Substitutions in a nanobody designed against a LuxR family protein

The target was a bacterial regulatory LuxR family protein.

Target sequence: MRTIPRGPQAATRAHPAGLTSRQADVLDLLAEGLTNAEIAERLVVSVRTVDHHVSTILGNLGVPSRRHASRLARTLASA

Starting nanobody, numbered sequentially along the chain: QVQLVESGGGLVQAGGSLRLSCAASGRTDDTLLTAWFRQAPGKEREFVAAVLNNGGAKYADSVKGRFTISRDNAKNTVFLQMNSLKPEDTAVYYCAALTGGRSYRSASDYDYWGQGTQVTVSS

Modelled complex:
Amino acid sequence: MRTIPRGPQAATRAHPAGLTSRQADVLDLLAEGLTNAEIAERLVVSVRTVDHHVSTILGNLGVPSRRHASRLARTLASA
Amino acid sequence: QVQLVESGGGLVQAGGSLRLSCAASGRTDDTLLTAWFRQAPGKEREFVAAVLNNGGAKYADSVKGRFTISRDNAKNTVFLQMNSLKPEDTAVYYCAALTGGRSYRSASDYDYWGQGTQVTVSS
């Protein structure tokens, strides 16, 4: 068990696409088919916060849409 | 709709280096990642390396530390720098683009392929 390592980002290195831990969480939920409202409920944040995460994720991954991001997430998880 | 052209193959002595290029053209908007595969005579194509549009890289264990994949988005070109080459690296090297599919390591999941470039490493 790893308790809180202290920094919020101790686990971020693990994501195959180089995303932060929060970005990876949002991307996984996108890949499951959740809407931004559903993601917001799940992560207990505002929909506006999720909108910003999604926009940042698309830029960080270099893909043009949420559909592309979802496909990439599934491809990387299936490695 | 995507064309891939490899270049940079050749004959090199063991311990030497080569740099392969893969130029992409056409409708590249849907490409999720680009990879190199290789095929030695009598063997199946095997995964070598992949690069995401953001530069994130993945490698087969057999090439880690010796090969580096990279991309120049302005030129729509992916490179494979191959250092410390060994005779067992001898193969035809193929560039491939994935737009969907289950796994970046499986050749059958890639949608577009180049014609290949021969790399021969002499002992």

All structures and binding effects were computational predictions, not measurements.

Binding-wise, the N53A/G101T/S103L/R105K variant was predicted to be severely impaired relative to the template, the best design so far and initially the starting nanobody. N53 had hydrogen-bonded to the backbone of target G62, which an alanine side chain cannot do, and the G101 backbone had bonded to target T75. S103 and R105 had been peripheral. The variant could not be placed reliably, leaving the cause unresolved.

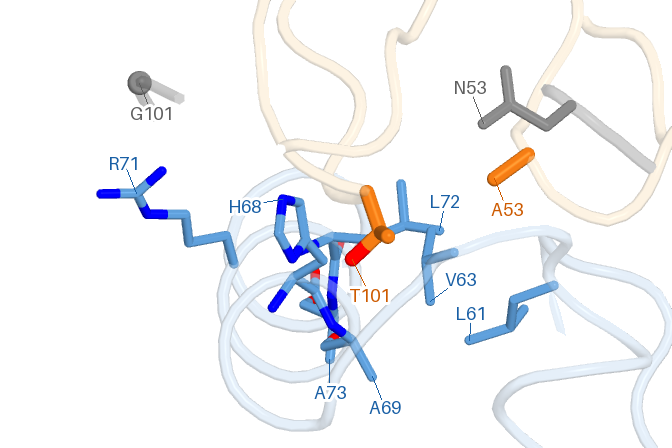
N53A and G101T overlaid on the template pose near target L61, V63, R71 and L72, with old side chains gray, new ones orange and target residues blue. In every panel, a dashed line is a polar contact in that particular model; the text counts only contacts that most of the models share.

The L32F/N54Y/K58H/G101M variant was predicted to be a much weaker binder than the template. L32 had packed against target H68, R71 and L72, K58 had bonded to the backbone of target P16, and N54 to that of target A17 and N60. No dependable complex emerged, possibly because aromatic rings fitted poorly at 32 or 54.

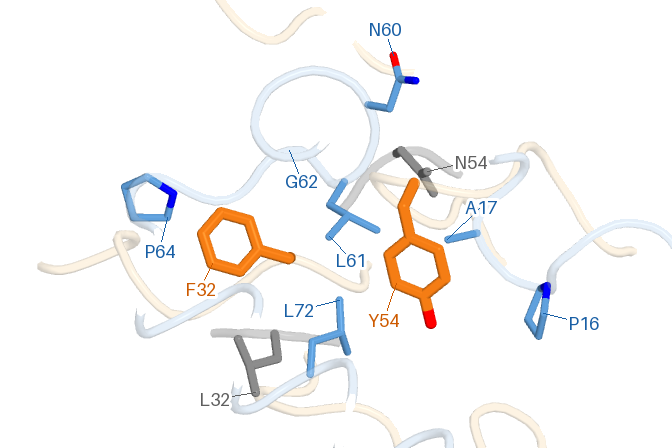
N54Y and L32F with target A17, N60, L61 and L72.

The N54Y/L98I variant showed sharply reduced predicted binding, with no clear binding mode. Tyrosine removed the compact amide that had bonded to the target backbone, while isoleucine reshaped the side chain resting on target T75. The recurrence of N54Y cast suspicion on it without isolating it.

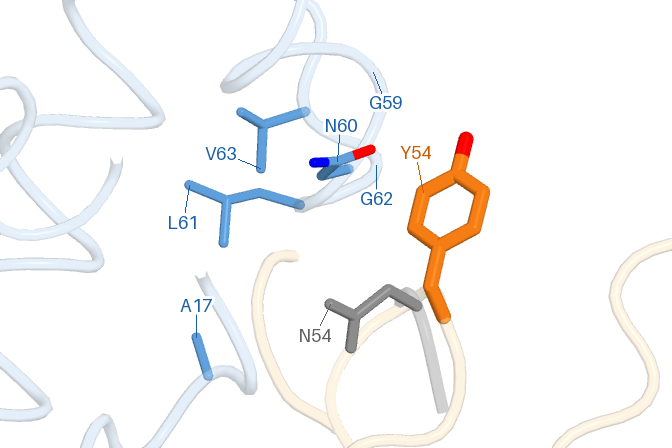
N54Y overlaid on the template pose near target A17, N60 and L61.

Carrying D29E/L52P, the binder was heavily impaired in modelled binding, and its position was uncertain. D29 had only grazed target P64 and H68, whereas L52 had covered target A17, L72 and L76. Proline, being shorter and restricting the backbone, may have left this hydrophobic patch unfilled.

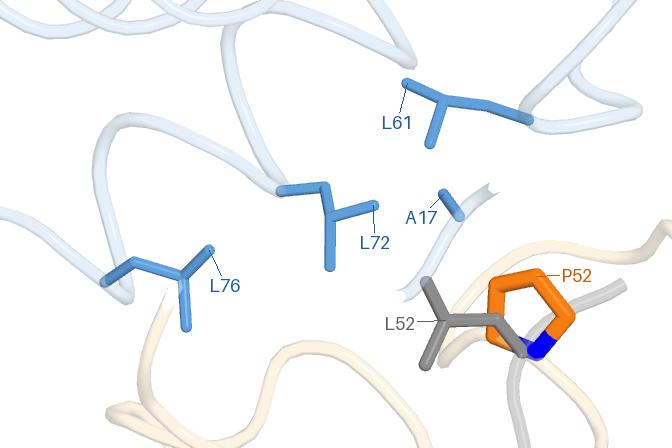
L52P with target A17, L72 and L76.

Binding-wise, the G56A/T99E variant was predicted to be improved, and it became the template. G56 in CDR2 had made no persistent contact, but the new methyl group packed against target A17, a plausible source of the gain. E99, like the threonine before it, only brushed target R71, so a salt bridge was not evident. Binder Y104 also gained packing against target T75.

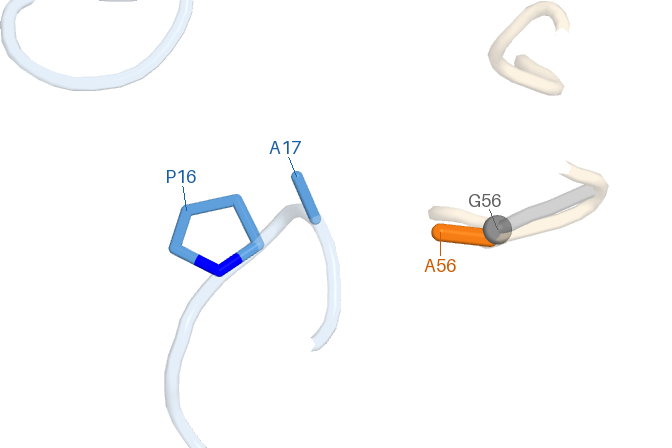
G56A with target P16 and A17.

The D30R/R105F variant was computed to be a far weaker binder than the template. F105 packed against target S78 and A79, where arginine had made little contact, but R30 lost the hydrogen bond from D30 to target H68. Binder K58 also ceased to pack against target P16. An acidic residue probably suited position 30 better, since the target's H68 is near its R67 and R71.

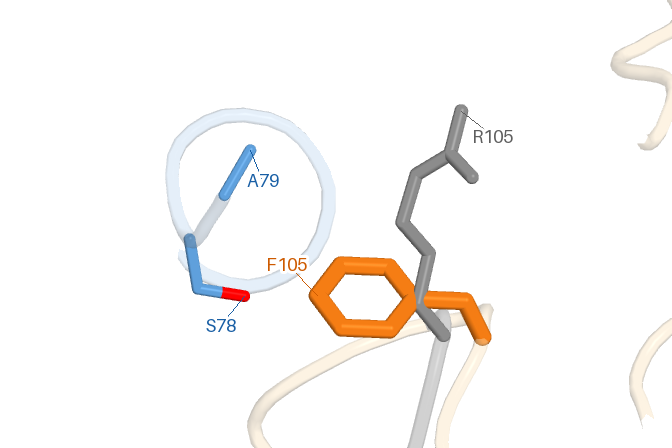
R105F with target S78 and A79.

The N54G/A56P/S103T/Y104H variant showed greatly reduced binding in the model and had no well-defined pose. Glycine removed the hydrogen-bonding side chain at 54, proline constrained the residue facing target A17, and histidine shrank the ring that had lain against target T75, L76 and A79. Any of these could have contributed.

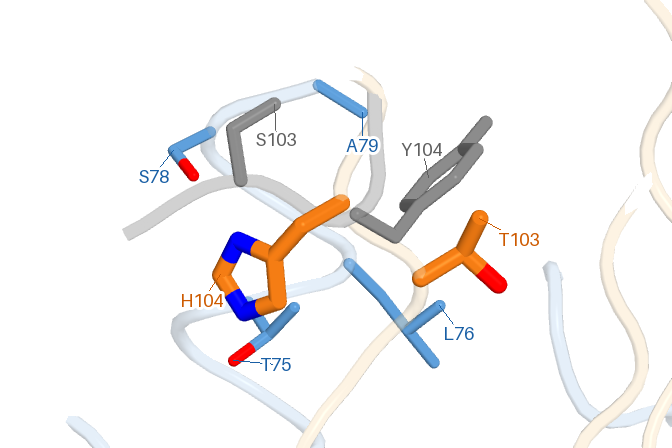
Y104H and S103T overlaid on the template pose near target T75, L76 and A79.

Carrying A56E/L98E, the binder was predicted to be strongly impaired and could not be positioned with certainty. Both substitutions put charge where nonpolar side chains had packed, against target A17 and T75 respectively. Burying a carboxylate without a partner is costly, which may explain the loss.

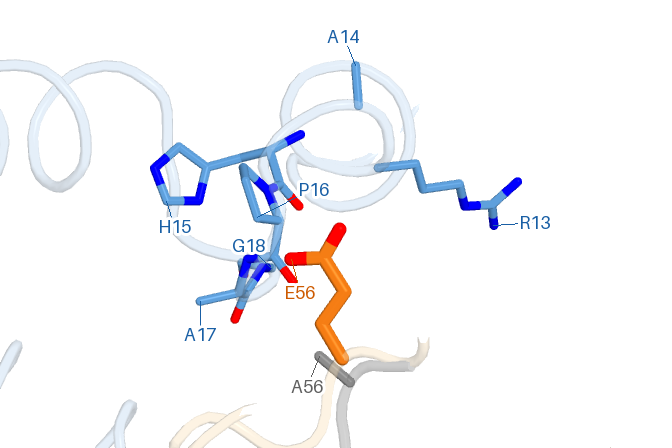
A56E overlaid on the template pose near target P16 and A17.

Binding-wise, the L33F/N54K/R102N/S103G variant was expected to be much worse, and its placement was unreliable. L33 had only skimmed target L72, and R102 and S103 target T75 and S78. N54 was the most engaged residue replaced, and a long, charged lysine seemed unlikely to reproduce its bonds to the target backbone.

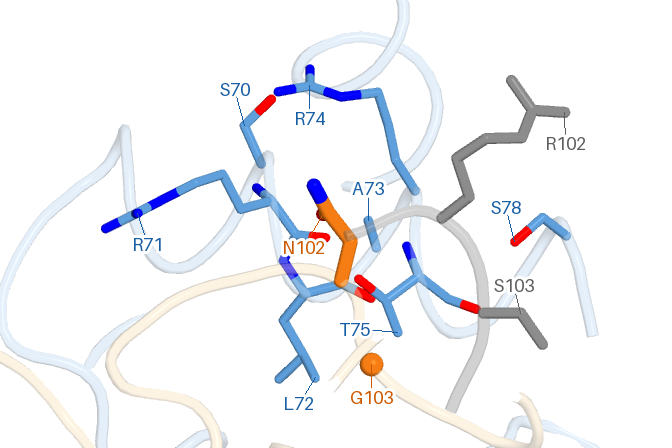
R102N and S103G overlaid on the template pose near target T75 and S78.

The L32Q/R102N variant was predicted to be a far poorer binder than the template, with no credible complex. Since R102 had contributed little contact, the likelier cause was a polar amide replacing the leucine that had packed against target H68, R71 and L72.

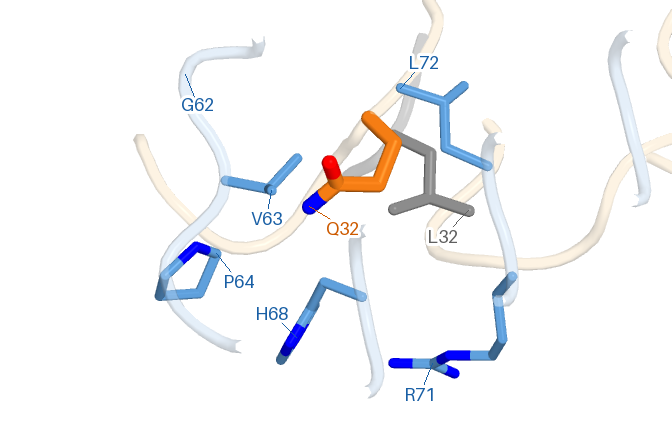
L32Q overlaid on the template pose near target H68, R71 and L72.

The L52F/A56F/R102L/Y104L variant showed a steep fall in computed binding and no settled pose. L52 and A56 had both touched target A17, so phenylalanines at these positions may have crowded the site. Y104L also removed the ring lying against the target's C-terminal end.

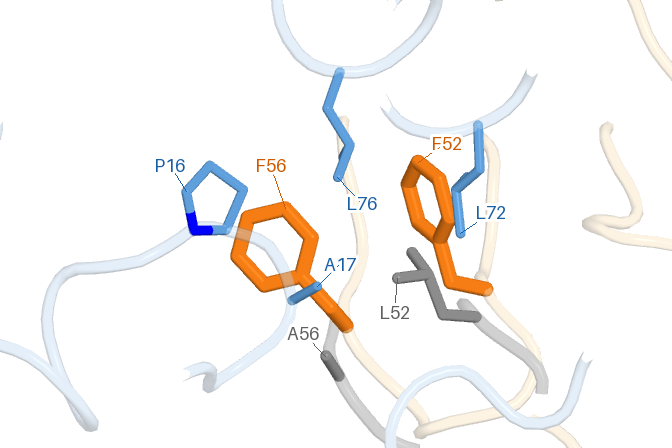
L52F and A56F with target P16, A17, L72 and L76.

Carrying L52M/N53L/K58L/G101P, the binder was improved in predicted binding and became the template. M52 kept the contacts with target A17, L72 and L76 and also reached target P16. P101 in CDR3 packed against target R71 and R74, where the template's glycine had only grazed target T75. This new packing apparently outweighed several losses. L53 gave up the bond to target G62, L58 only brushed target P16 and L76, D30 lost its bond to target H68, and Y104 loosened from target T75 and L76. No substitution could be credited individually.

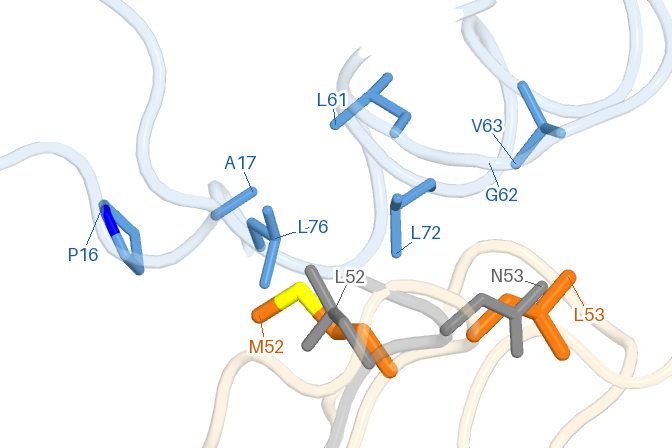
L52M and N53L with target P16, A17, G62, L72 and L76.

Binding-wise, the L53Q/Y104L variant was predicted to be severely impaired, with no dependable pose. L53 had only lightly touched target L61, G62 and V63, and Y104 target T75, so the contacts did not explain a loss this large.

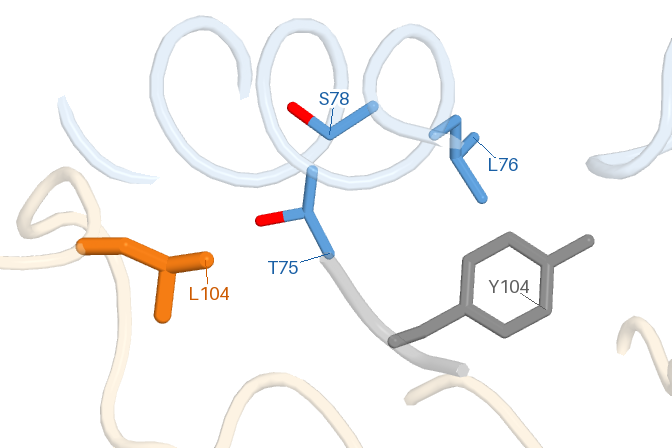
Y104L overlaid on the template pose near target T75 and L76.

The M52I/Y104N variant was modelled as a much weaker binder than the template, and its orientation was unresolved. Shorter and β-branched, isoleucine may not have spanned target P16, A17, L72 and L76 as methionine had. The loss of tyrosine at 104 was an alternative explanation.

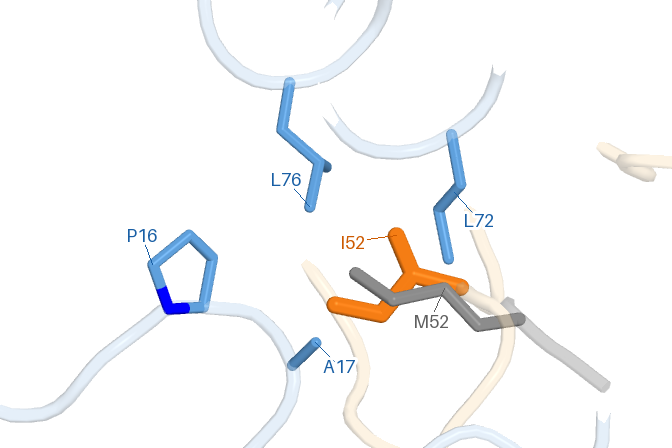
M52I overlaid on the template pose near target P16, A17, L72 and L76.

The R102L/D109N variant showed improved predicted binding and was carried forward as the template. R102 had only skimmed target T75 and S78, whereas the L102 backbone hydrogen-bonded to T75. Position 109 had no stable target contact before or after. The G100 backbone now bonded to target R71, the backbones of P101 and Y104 bonded to that of target T75, and D30 regained its bond to target H68. The gain thus appeared to come indirectly, through a better-seated CDR3.

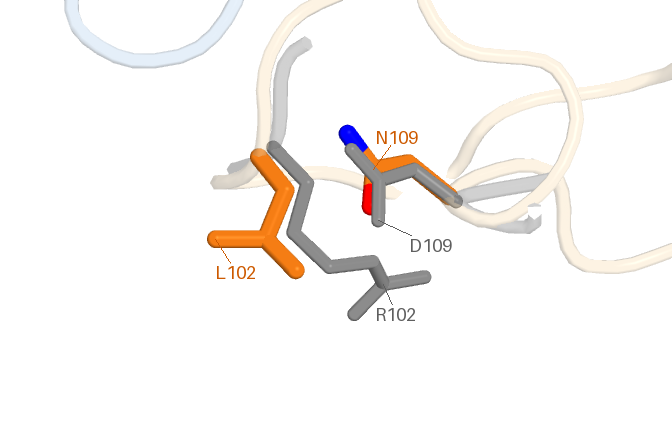
R102L and D109N, with no target residue close enough to be drawn.

Carrying M52W/G100Q/S103T/Y104N, the binder was predicted to be greatly impaired and lacked a reliable pose. Tryptophan may have been too bulky for the patch M52 had covered. The variant also replaced the glycine bonded to target R71 and the tyrosine that again lay against target T75 and L76.

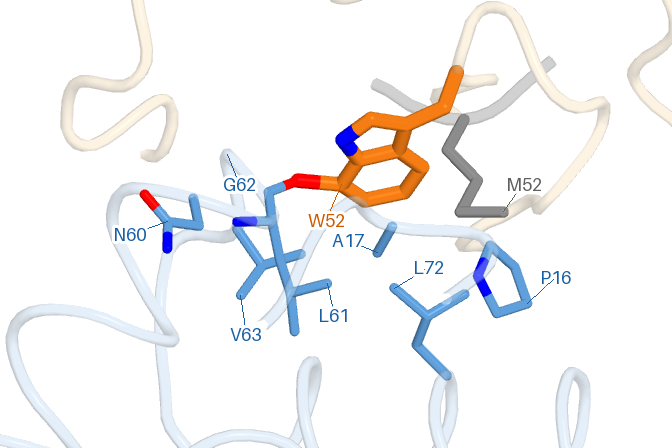
M52W with target P16, A17 and L72.

Binding-wise, the A56M/G100W/P101W/Y104S variant was computed to be far worse, with no clear binding mode. Large side chains replaced compact residues facing target A17, R71 and R74, and serine removed the ring against target T75 and L76. Crowding and lost packing were both plausible.

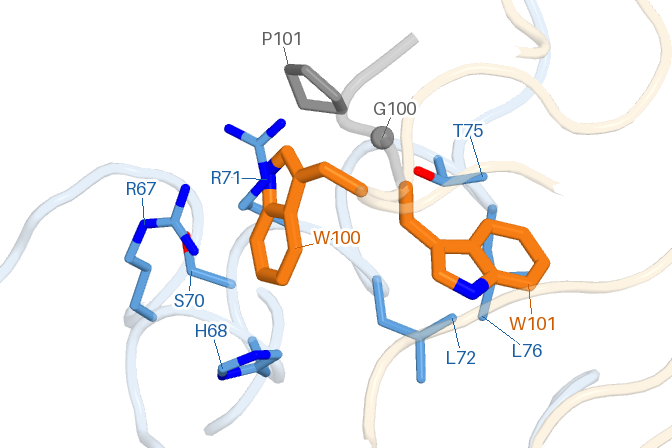
G100W and P101W overlaid on the template pose near target R71 and T75.

The N54P/G100N/L102I/S103G variant was predicted to be a much weaker binder than the template and could not be placed reliably. Proline could not supply the side-chain bonds from N54 to target A17 and N60. The other substitutions may have disturbed the CDR3 backbone bonded to target R71 and T75.

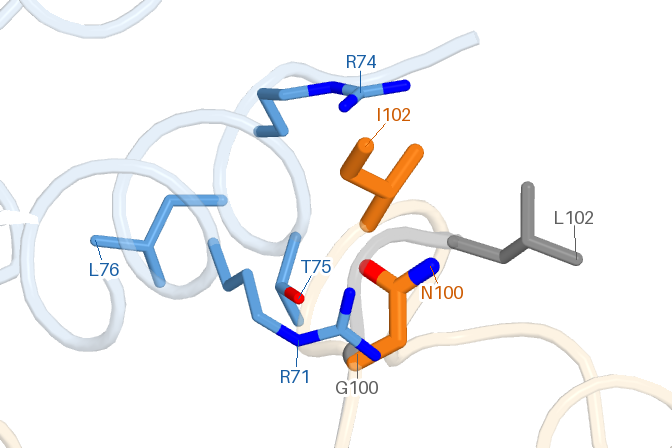
L102I and G100N overlaid on the template pose near target R71, R74 and T75.

The L58I/P101L variant showed sharply reduced modelled binding and an uncertain pose. L58 had made only glancing contact with target P16 and L76, whereas P101 had packed against target R71 and R74 and bonded to the backbone of target T75. Losing the rigid proline ring, which may have held the loop in shape, was the likelier cause.

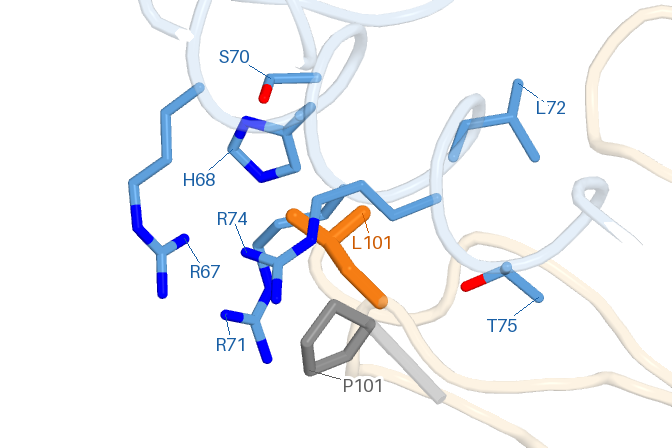
P101L overlaid on the template pose near target R71, R74 and T75.

The best design carried L52M/N53L/G56A/K58L/T99E/G101P/R102L/D109N. It was predicted to bind far better than the starting nanobody, and its interface was modelled with confidence.

Final sequence: QVQLVESGGGLVQAGGSLRLSCAASGRTDDTLLTAWFRQAPGKEREFVAAVMLNGAALYADSVKGRFTISRDNAKNTVFLQMNSLKPEDTAVYYCAALEGPLSYRSASNYDYWGQGTQVTVSS

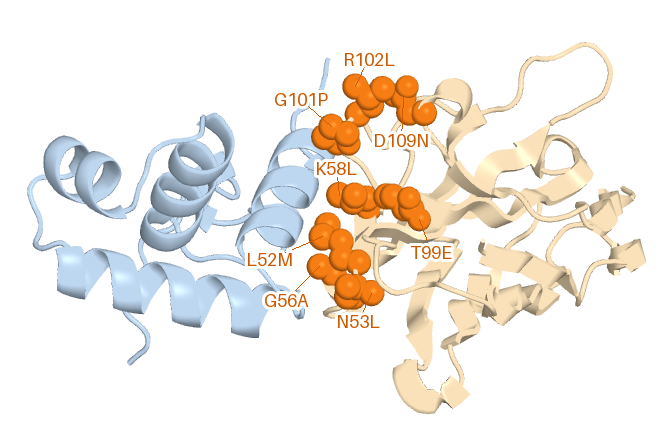
The final complex, with the target pale blue, the binder pale orange and side chains that differ from the start as orange spheres.

Overall, the predictions favored close nonpolar packing supported by hydrogen bonds that mostly involved backbone atoms. In CDR1, they favored D30 for bonding to target H68, and an aliphatic L32 against target H68, R71 and L72. In CDR2, they favored a flexible, hydrophobic M52 across target P16, A17, L72 and L76, the small amide of N54 for the backbone of target A17 and N60, and a small A56 against A17. In CDR3, they favored L98 and aromatic Y104 against target T75, with G100 and P101 compact beside target R71, while the backbone of residues 99 to 102 and 104 bonded to target R71 or T75.

The predictions argued against replacing N54, G100 or Y104, and against arginine at 30, aromatics at 32 or 52, anything larger than alanine at 56, and polar residues at 32 or 98. Because every variant combined substitutions, these preferences remained inferences. R102L, for example, appeared in both an impaired and an improved variant.